# Designing an antibody Fv against an Actinomycetes cyclase

Target, a cyclase from Actinomycetes: MPILRVQHSVPSFDTWKQLFDRDPIDRKRSGVRHYWIRRGVADPAMVMVDLEFAEFDEAEEFRHRLHGLWAGPAHPLVQDPQTWIIETVESVEL

Starting Fv, numbered sequentially along each chain: VH: QVQLVQSGAEVKKPGASVKVSCKASGYTFTGYDINWVRQAPRQGLEWMGMINPNNGNTRYAQKFKDRVTMTRDTSTSTVYMELSSLRSEDTAVYYCARYDTDDITLGLVYWGQGTLVTVSS VL: DIVMTQTPLSLSVTPGQPASISCRSSESVLWGTDMNFLYWYLHKPGQPPQLLIYLASDRFSGVPDRFSGSGSGTDFTLKISRVEAEDVGVYYCMQNVSEYWTFGGGTKVEIK

The predicted pose of the binder on its target:
């Protein structure tokens, strides 16, 4: 299952999280099945979000809409956003 | 308390430049974009652009893109808006503004007191 | 740029009577099902603009309940149920849904 990996800095985590939780993209309708929000331990302003989709085309469309949101109302919330579409090649429990 | 304190009124001739300052206090200066909005007596409100004081990145309204420059000085918690090639139509009150501390969906909530720039021959 | 068109350009209102101001955007300001990035400001001479309504319909803190906003997508209305002397000024709609923010042309409200 493809994962859209998002990384950016957030000047204010609480302010970013507030808009994230309001979900203007509509993650469920967009095909997101799971998501994870992670922060840097040494740099808590660094945020990573992984979003899991069933299909690559859903992840690509979501990435496109996310860039639109960052160009518009989410612009002040994030700095230096980067995205990748990745897949899990191996997962092992030790 | 969040405060935005602007520089005083200016009188300029056509073709000159003006540089308006906005000194911020009461919050972490680098954490919030500063926007510039002007009001001409007969024309209304116009958004001119914004600056991210953390990295200095700017976004300018298309109308002003070729004539406006926004900068910041993090050591004095001050942003600057410079408008060049002044015309009589640039006579306006210029405001700096910031969005709400806790909810950016509130839009611009904190405003400077305004700076009157008069352009006359 | 998203063009914001306000009507009317001015209103002359008897105190205590209602007022209604229309704002139309050239493109939708809506994200999702209900997040309209549309704002109403009041500008009085000698003062900074004051936020009245955010997200099309929500009153900012301290704004009297005689002010209400409605609409979605491209068509919005600000209503004042009973105009008071302190309501005199120029009202503006604004969008921040796009990369470049724009205001409407303004509606002047005055008491007759």
């Amino acid at each position: 299952m493809p994962i859209l990996r998002v990384q950016h800095s957030v000047p204010s985590f609480d302010t970013w999280k507030q808009l994230f939780d309001r979900d203007p993209i509509d993650r469920k309708r967009s095909g997101v099945r799971h998501y994870w929000i992670r922060r840097g331990v040494a740099d808590p302003a660094m945020v990573m979000v992984d979003l899991e989709f069933a299909e690559f085309d859903e992840a690509e469309e979501f990435r496109h809409r996310l860039h639109g949101l960052w160009a518009g109302p989410a612009h002040p919330l994030v700095q230096d956003p980067q995205t990748w579409i990745i897949e899990t090649v191996e997962s092992v429990e030790l | 308390q969040v405060q935005l304190v602007q520089s005083g009124a200016e009188v300029k001739k056509p073709g000159a430049s003006v540089k308006v300052s906005c000194k911020a206090s009461g919050y972490t200066f680098t954490g919030y974009d500063i926007n510039w909005v002007r009001q001409a007596p007969r024309q209304g409100l116009e958004w001119m652009g914004m600056i991210n004081p953390n990295n200095g990145n700017t976004r300018y309204a298309q109308k002003f893109k070729d004539r406006v420059t926004m900068t910041r000085d993090t050591s004095t918690s001050t942003v600057y808006m410079e408008l060049s090639s002044l015309r009589s139509e640039d006579t306006a009150v210029y405001y700096c503004a910031r969005y709400d501390t806790d909810d950016i969906t509130l839009g611009l909530v904190y405003w400077g007191q305004g700076t009157l720039v008069t352009v006359s021959s | 740029d998203i063009v914001m068109t306000q009507t009317p350009l001015s209103l002359s209102v008897t105190p205590g009577q209602p007022a209604s101001i229309s704002c139309r955007s050239s493109e939708s300001v809506l994200w999702g099902t209900d997040m309209n990035f549309l704002y109403w400001y009041l500008h009085k001479p000698g003062q900074p603009p004051q936020l009245l309504i955010y997200l099309a319909s929500d009153r900012f803190s301290g704004v009297p309940d005689r002010f209400s906003g409605s609409g979605s997508g491209t068509d919005f209305t600000l209503k004042i149920s009973r105009v008071e002397a302190e309501d005199v000024g120029v009202y503006y709609c604004m969008q921040n849904v796009s990369e470049y923010w724009t205001f409407g042309g303004g509606t002047k409200v005055e008491i007759k």

Every structure and outcome here reflects a computed prediction of the interface rather than a laboratory measurement.

## The heavy-chain loops and light CDR1

Trial 1. Heavy Arg59 hydrogen-bonds to target Ala71 and His75, heavy Tyr99 rests on target Pro76, and light Trp31 covers target Pro24, Gly68 and Leu69. What happens with leucine, phenylalanine and methionine in their respective places?

Result: A large predicted loss. No reliable binding pose emerges, so the cause cannot be traced to one change.

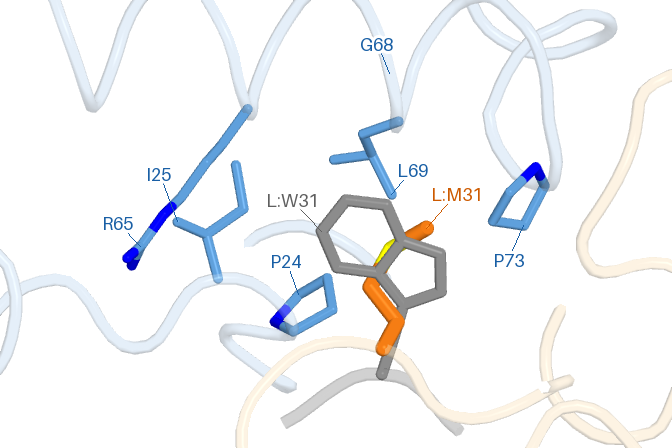
Methionine (orange) in place of light Trp31 (gray), with target residues including Pro24 and Leu69 (blue). These views use one predicted model apiece and draw its polar contacts as dashes; the text follows the consensus of the predictions, so the two can differ.

Trial 2. Heavy Asp33 lies against target Pro76, while heavy Asp102 grazes target Thr15 and Gln18. What about threonine in place of Asp33 and glutamate in place of Asp102?

Result: The pair is computed to be favorable and becomes the baseline. Both new residues make only faint contact, but heavy Ile104 moves from target Leu77 to Gln18 and Leu19, and the heavy Thr30 backbone bonds to target Gln79. This rearrangement may outweigh heavy Asp103's lost salt bridge to target Arg22.

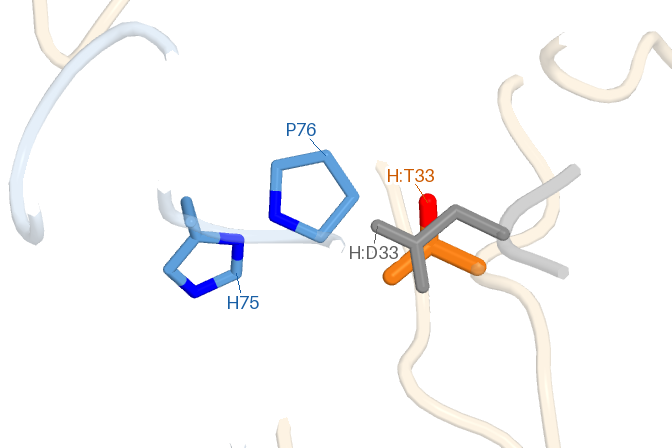
Threonine in place of heavy Asp33, near target His75 and Pro76.

## Light CDR1 and CDR3

Trial 3. Light Gly32 shares a backbone hydrogen bond with target Pro24, and light Asn96 brushes target Gly72 and Pro73. How does the design fare with tyrosine in place of Gly32 and isoleucine in place of Asn96?

Result: It comes out far behind in the prediction. Isoleucine stays peripheral, while tyrosine meets target Pro24, Ile25, Asp26 and Arg65 but loses the backbone bond. Glycine, lacking a side chain, probably permits a close approach that extra packing cannot replace.

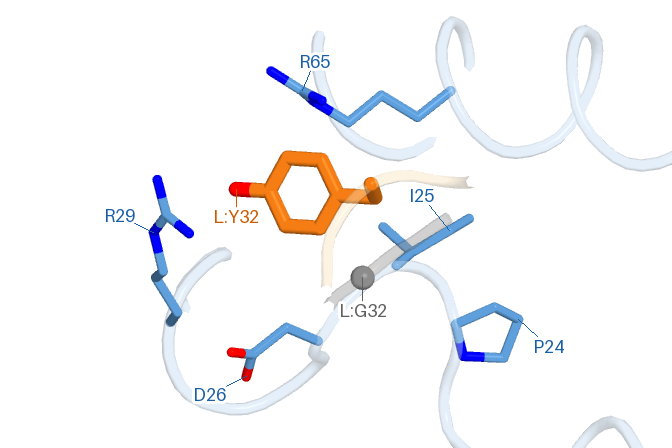
Tyrosine in place of light Gly32, near target Pro24, Ile25, Asp26 and Arg65.

Trial 4. Light Asn96 and Val97 both skim target Gly72 and Pro73. What follows from valine in place of Asn96 and glutamate in place of Val97?

Result: The pair is predicted to be harmless but no help, and the baseline stands. Both positions remain marginal, which may explain why even a new charge is tolerated.

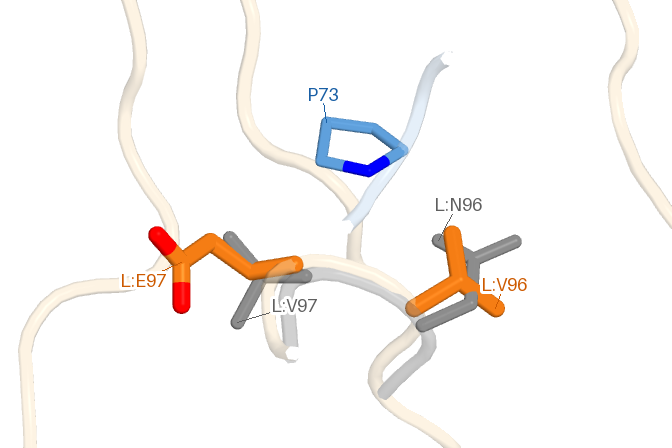
Valine and glutamate in place of light Asn96 and Val97, near target Pro73.

## Around target Gln79 and Pro24

Trial 5. Heavy Tyr32 has no steady target contact, whereas heavy Asn54 leans on target Gln79. What do asparagine in place of Tyr32 and glycine in place of Asn54 do?

Result: They are expected to reduce affinity. Neither new residue holds the target, and hydrogen bonds from heavy Thr30 to target Gln79 and heavy Thr101 to target Thr15 disappear. New contacts at target Pro73 and Pro76 apparently fail to compensate.

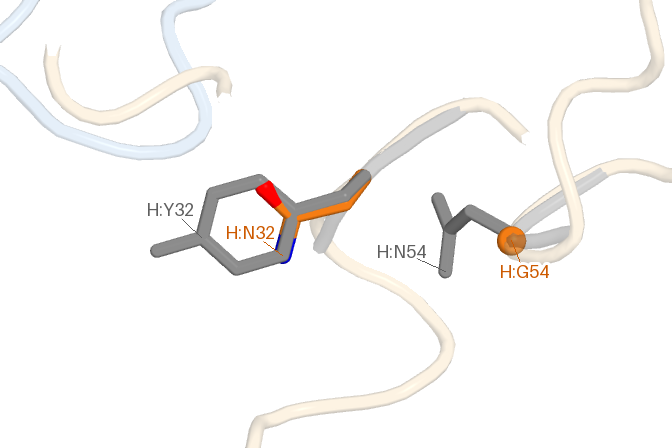
Glycine and asparagine in place of heavy Asn54 and Tyr32, with the old binder overlaid on the new pose.

Trial 6. Light Trp31 spans target Pro24, Ile25, Arg65, Gly68 and Leu69. What if leucine takes its place, again with asparagine in place of the noncontacting heavy Tyr32?

Result: This is computed to be unfavorable. Leucine reaches only target Pro24, suggesting it is too small for the patch, though the heavy change may contribute.

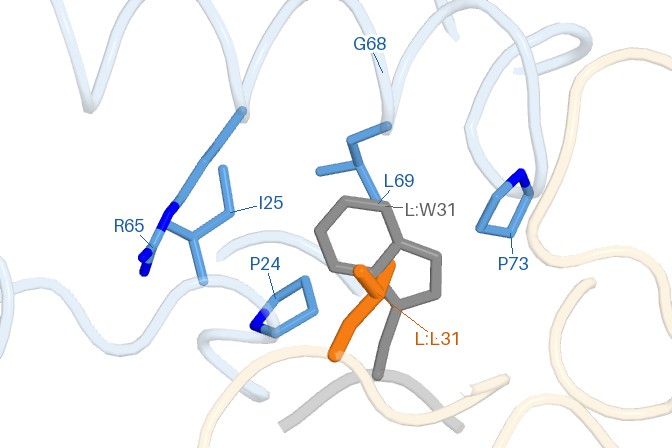
Leucine in place of light Trp31, near target Pro24, Arg65 and Leu69.

Trial 7. Heavy Gly31 grazes target Pro11, heavy Tyr32 lacks a steady partner, and light Glu99 skims target Ala71 and Gly72. How do methionine, lysine and phenylalanine fare in their respective places?

Result: Together they are predicted to be very harmful. The complex cannot be modelled with confidence, and the sparse original contacts do not explain why.

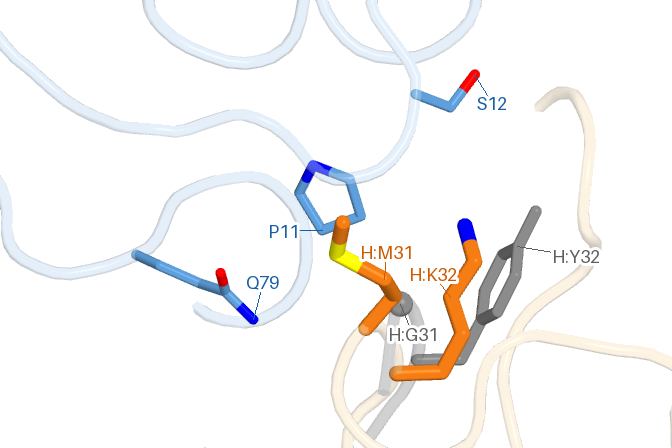
Methionine and lysine in place of heavy Gly31 and Tyr32, near target Pro11, Ser12 and Gln79.

## Heavy CDR3 and light CDR1

Trial 8. The heavy Thr101 backbone bonds to target Thr15, and light Trp31 covers the patch around target Pro24 and Leu69. What about aspartate in place of Thr101 and phenylalanine in place of Trp31?

Result: A predicted loss. Aspartate keeps the bond, and phenylalanine keeps the patch except for target Arg65. Heavy Asp103 regains its salt bridge, but heavy Ile104 and Leu106 lose packing, so reduced nonpolar contact may be the cost.

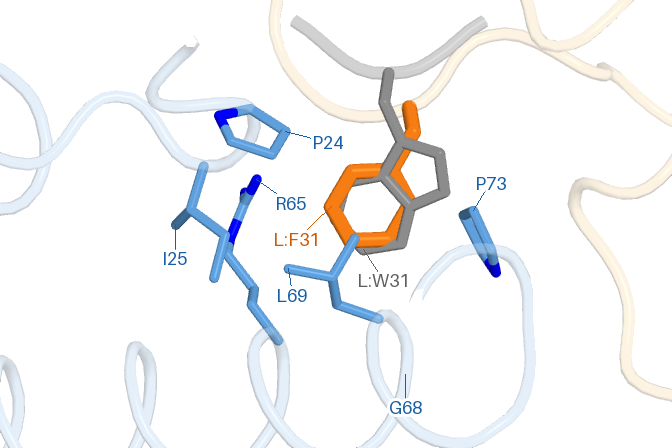
Phenylalanine in place of light Trp31, near target Pro24, Arg65 and Leu69.

Trial 9. Heavy Met50 brushes target His75, and heavy Ile104 nestles among target Thr15, Gln18, Leu19 and Arg22. What happens with histidine in place of Met50 and methionine in place of Ile104?

Result: Affinity is expected to fall sharply. Histidine adds no contact, the new methionine retains only target Leu19, and the backbone bonds of heavy Thr30 and light Gly32 vanish. A flexible, unbranched side chain may fit this helix poorly.

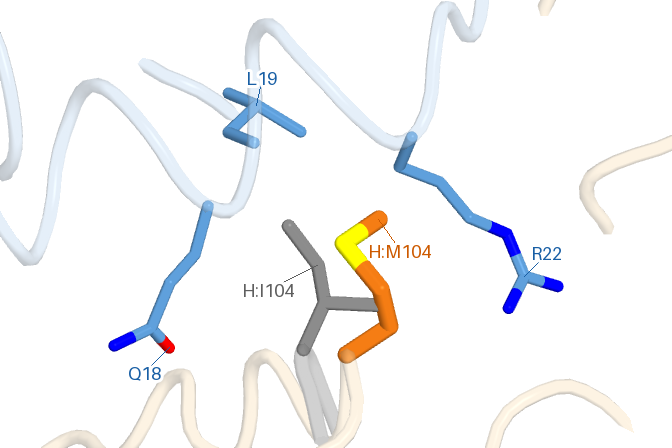
Methionine in place of heavy Ile104, near target Gln18, Leu19 and Arg22, with the old binder overlaid on the new pose.

Trial 10. Light Gly32 bonds to the target Pro24 backbone, while light Val97 skims target Gly72 and Pro73. What comes of phenylalanine in place of Gly32 and threonine in place of Val97?

Result: The pair is computed to be strongly unfavorable. Threonine stays marginal, and phenylalanine presses on target Pro24 and Leu69 without the backbone bond. Light Trp31 also loses target Pro24, suggesting that the new ring crowds its neighbor.

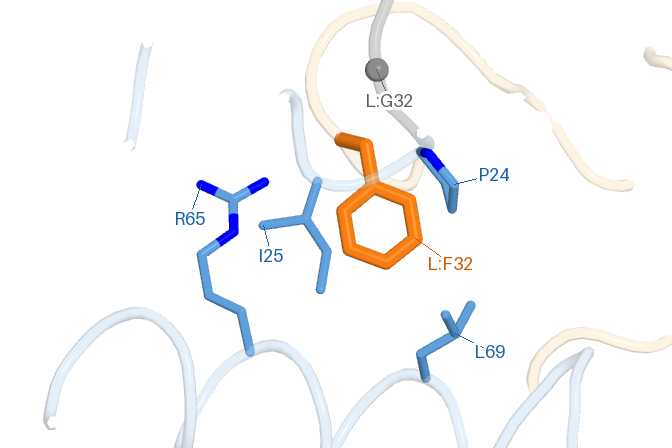
Phenylalanine in place of light Gly32, near target Pro24 and Leu69.

Trial 11. Light Trp31 and Gly32 both engage target Pro24, through side chain and backbone respectively. What about serine in place of Trp31 and tryptophan in place of Gly32?

Result: A large predicted loss, with no dependable pose. Shifting the ring along the loop plausibly sacrifices both the broad packing and the close backbone approach.

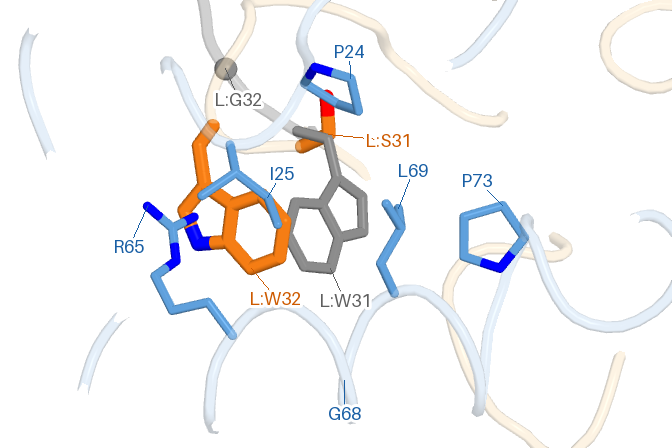
Serine and tryptophan in place of light Trp31 and Gly32, overlaid on the earlier pose near target Pro24 and Leu69.

## The rim of the interface

Trial 12. Heavy Asn55 just reaches target Asp80, as light Leu55 does target Arg22. What follows from tryptophan in place of Asn55 and aspartate in place of Leu55?

Result: The prediction is about level, so the baseline stays. Tryptophan settles on target Pro11 and Gln79, while aspartate has no steady partner. Heavy Thr30 and Thr101 lose their hydrogen bonds, perhaps cancelling the added packing.

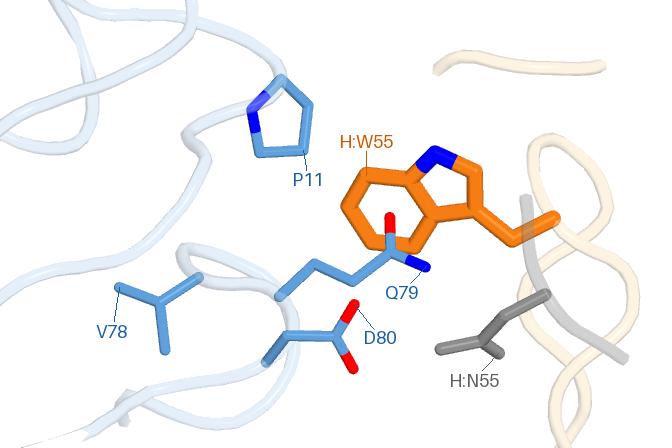
Tryptophan in place of heavy Asn55, near target Pro11, Gln79 and Asp80.

Trial 13. Heavy Thr30 bonds to target Gln79, heavy Gly31 grazes target Pro11, and light Ser98 brushes target Ala71 and Gly72. What do valine, lysine and phenylalanine do in their respective places?

Result: The design falls far behind in the prediction. Valine and lysine make no steady contact, phenylalanine remains peripheral, and heavy Ile104 and Leu106 lose packing. The larger residues may shift how the antibody sits.

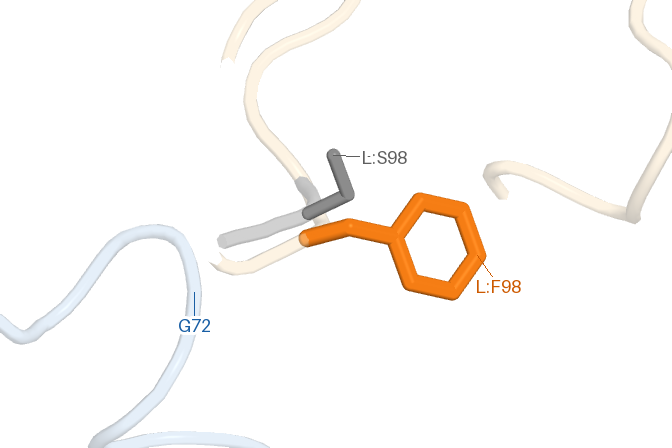
Phenylalanine in place of light Ser98, near target Gly72.

## Heavy CDR3 and the target helices

Trial 14. Heavy Gly31 lightly touches target Pro11, and heavy Ile104 meets target Thr15, Gln18, Leu19 and Arg22. How about aspartate in place of Gly31 and leucine in place of Ile104?

Result: The pair is expected to enhance affinity and joins the baseline. Aspartate has no steady contact, and leucine holds target Gln18 and Leu19. Heavy Thr30 and Thr101 lose their hydrogen bonds, but heavy Met50 and Tyr99 now meet target His75, and that tyrosine bonds to the target Pro73 backbone. Leucine's different branching may let neighboring residues settle better.

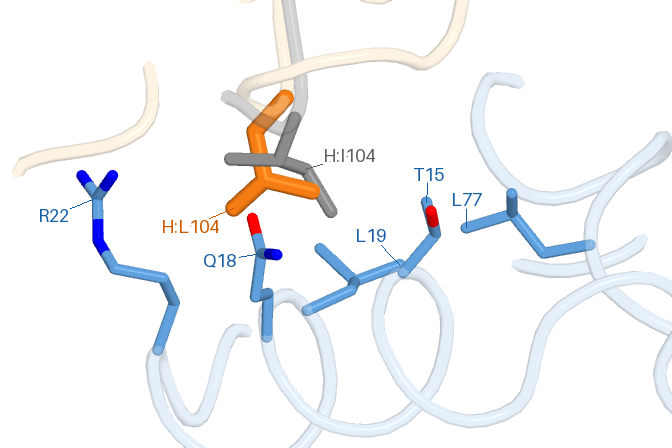
Leucine in place of heavy Ile104, near target Gln18, Leu19 and Arg22.

Trial 15. Heavy Thr101 rests on target Pro76 and Leu77, light Val97 skims target Gly72 and Pro73, and light Trp101 lies against target His75. What happens with serine, alanine and tyrosine in their respective places?

Result: A predicted gain, and all three are carried forward. Serine contacts target Thr15, while alanine and tyrosine touch the target only lightly. Heavy Thr33, Arg59 and Tyr99 gain contacts with target Pro76, His75 and Leu77 respectively, although those gained in trial 14 go. Smaller side chains may allow this repacking.

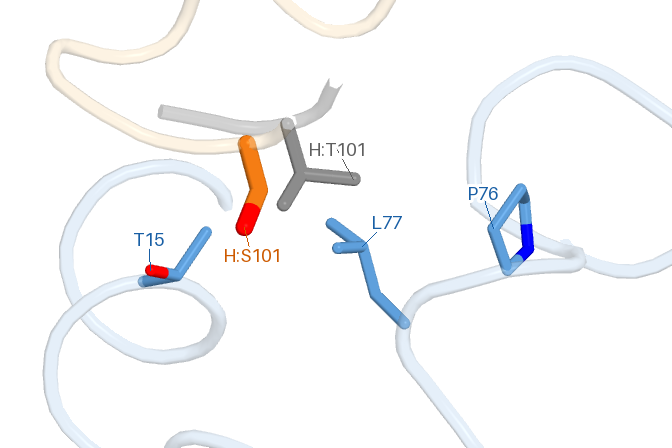
Serine in place of heavy Thr101, near target Thr15, Pro76 and Leu77.

Trial 16. Heavy Asp31 now lies against target Pro11, and heavy Leu104 against target Gln18, Leu19 and Arg22. What about glycine in place of Asp31 and isoleucine in place of Leu104?

Result: This reversal is predicted to be harmful. Glycine loses target Pro11, isoleucine shifts to target Pro76 and Leu77, and heavy Tyr99 and Leu106 lose target Leu77, possibly displaced by it. The aspartate and leucine are again favored as a pair, with neither isolated.

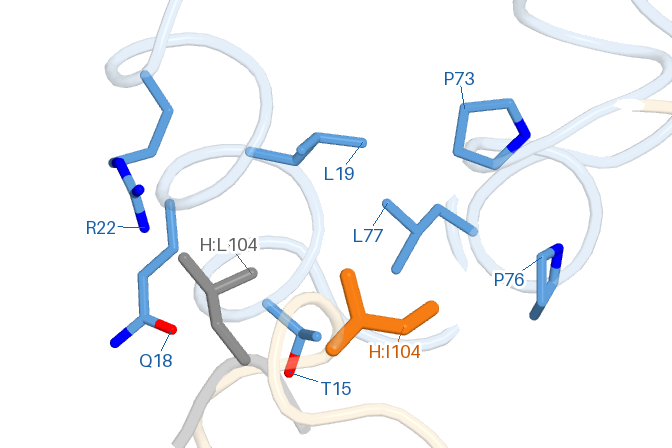
Isoleucine in place of heavy Leu104, near target Leu19, Pro76 and Leu77.

## The whole interface

The best design combines trials 2, 14 and 15 and comes out far ahead of the start in the prediction, with a confidently modelled interface.

Its sequence: VH: QVQLVQSGAEVKKPGASVKVSCKASGYTFTDYTINWVRQAPRQGLEWMGMINPNNGNTRYAQKFKDRVTMTRDTSTSTVYMELSSLRSEDTAVYYCARYDSEDLTLGLVYWGQGTLVTVSS VL: DIVMTQTPLSLSVTPGQPASISCRSSESVLWGTDMNFLYWYLHKPGQPPQLLIYLASDRFSGVPDRFSGSGSGTDFTLKISRVEAEDVGVYYCMQNASEYYTFGGGTKVEIK

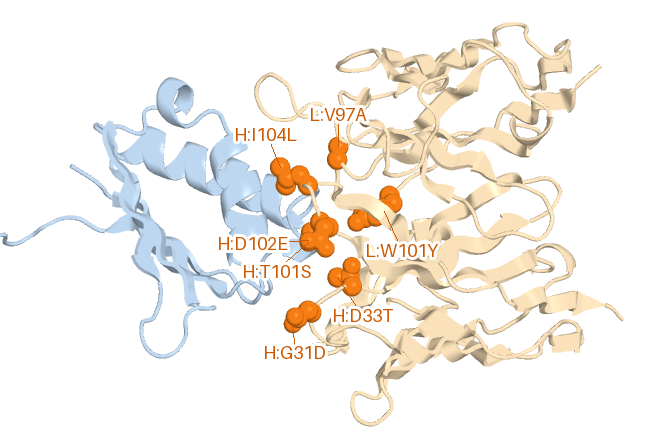
The final complex, with the target pale blue, the binder pale orange and changed side chains as orange spheres.

On the light chain, the predictions favor a broad aromatic ring, Trp31, over target Pro24, Gly68, Leu69 and Pro73, beside Gly32 for a backbone bond to target Pro24. Acidic light Asp34 pairs with target Arg22, while nonpolar light Met35 and Phe37 cover target Leu19 and Pro73.

On the heavy chain, they favor branched, nonpolar Leu104 against the target helix bearing Gln18, Leu19 and Arg22, together with Asp31 at target Pro11. Small heavy Thr33 and Ser101 accompany Tyr99 and Leu106, which cover the target's Pro76–Leu77 patch. Polar heavy Asn54 bonds to target Gln79, and heavy Arg59 to target Ala71 and His75.

The predictions disfavor designs that shrink light Trp31, put a ring in place of light Gly32, remove the heavy Asn54 side chain, or bring long, flexible residues to heavy positions 31 or 104, although each was tried only alongside other changes. They give little reward for added packing that costs a backbone hydrogen bond.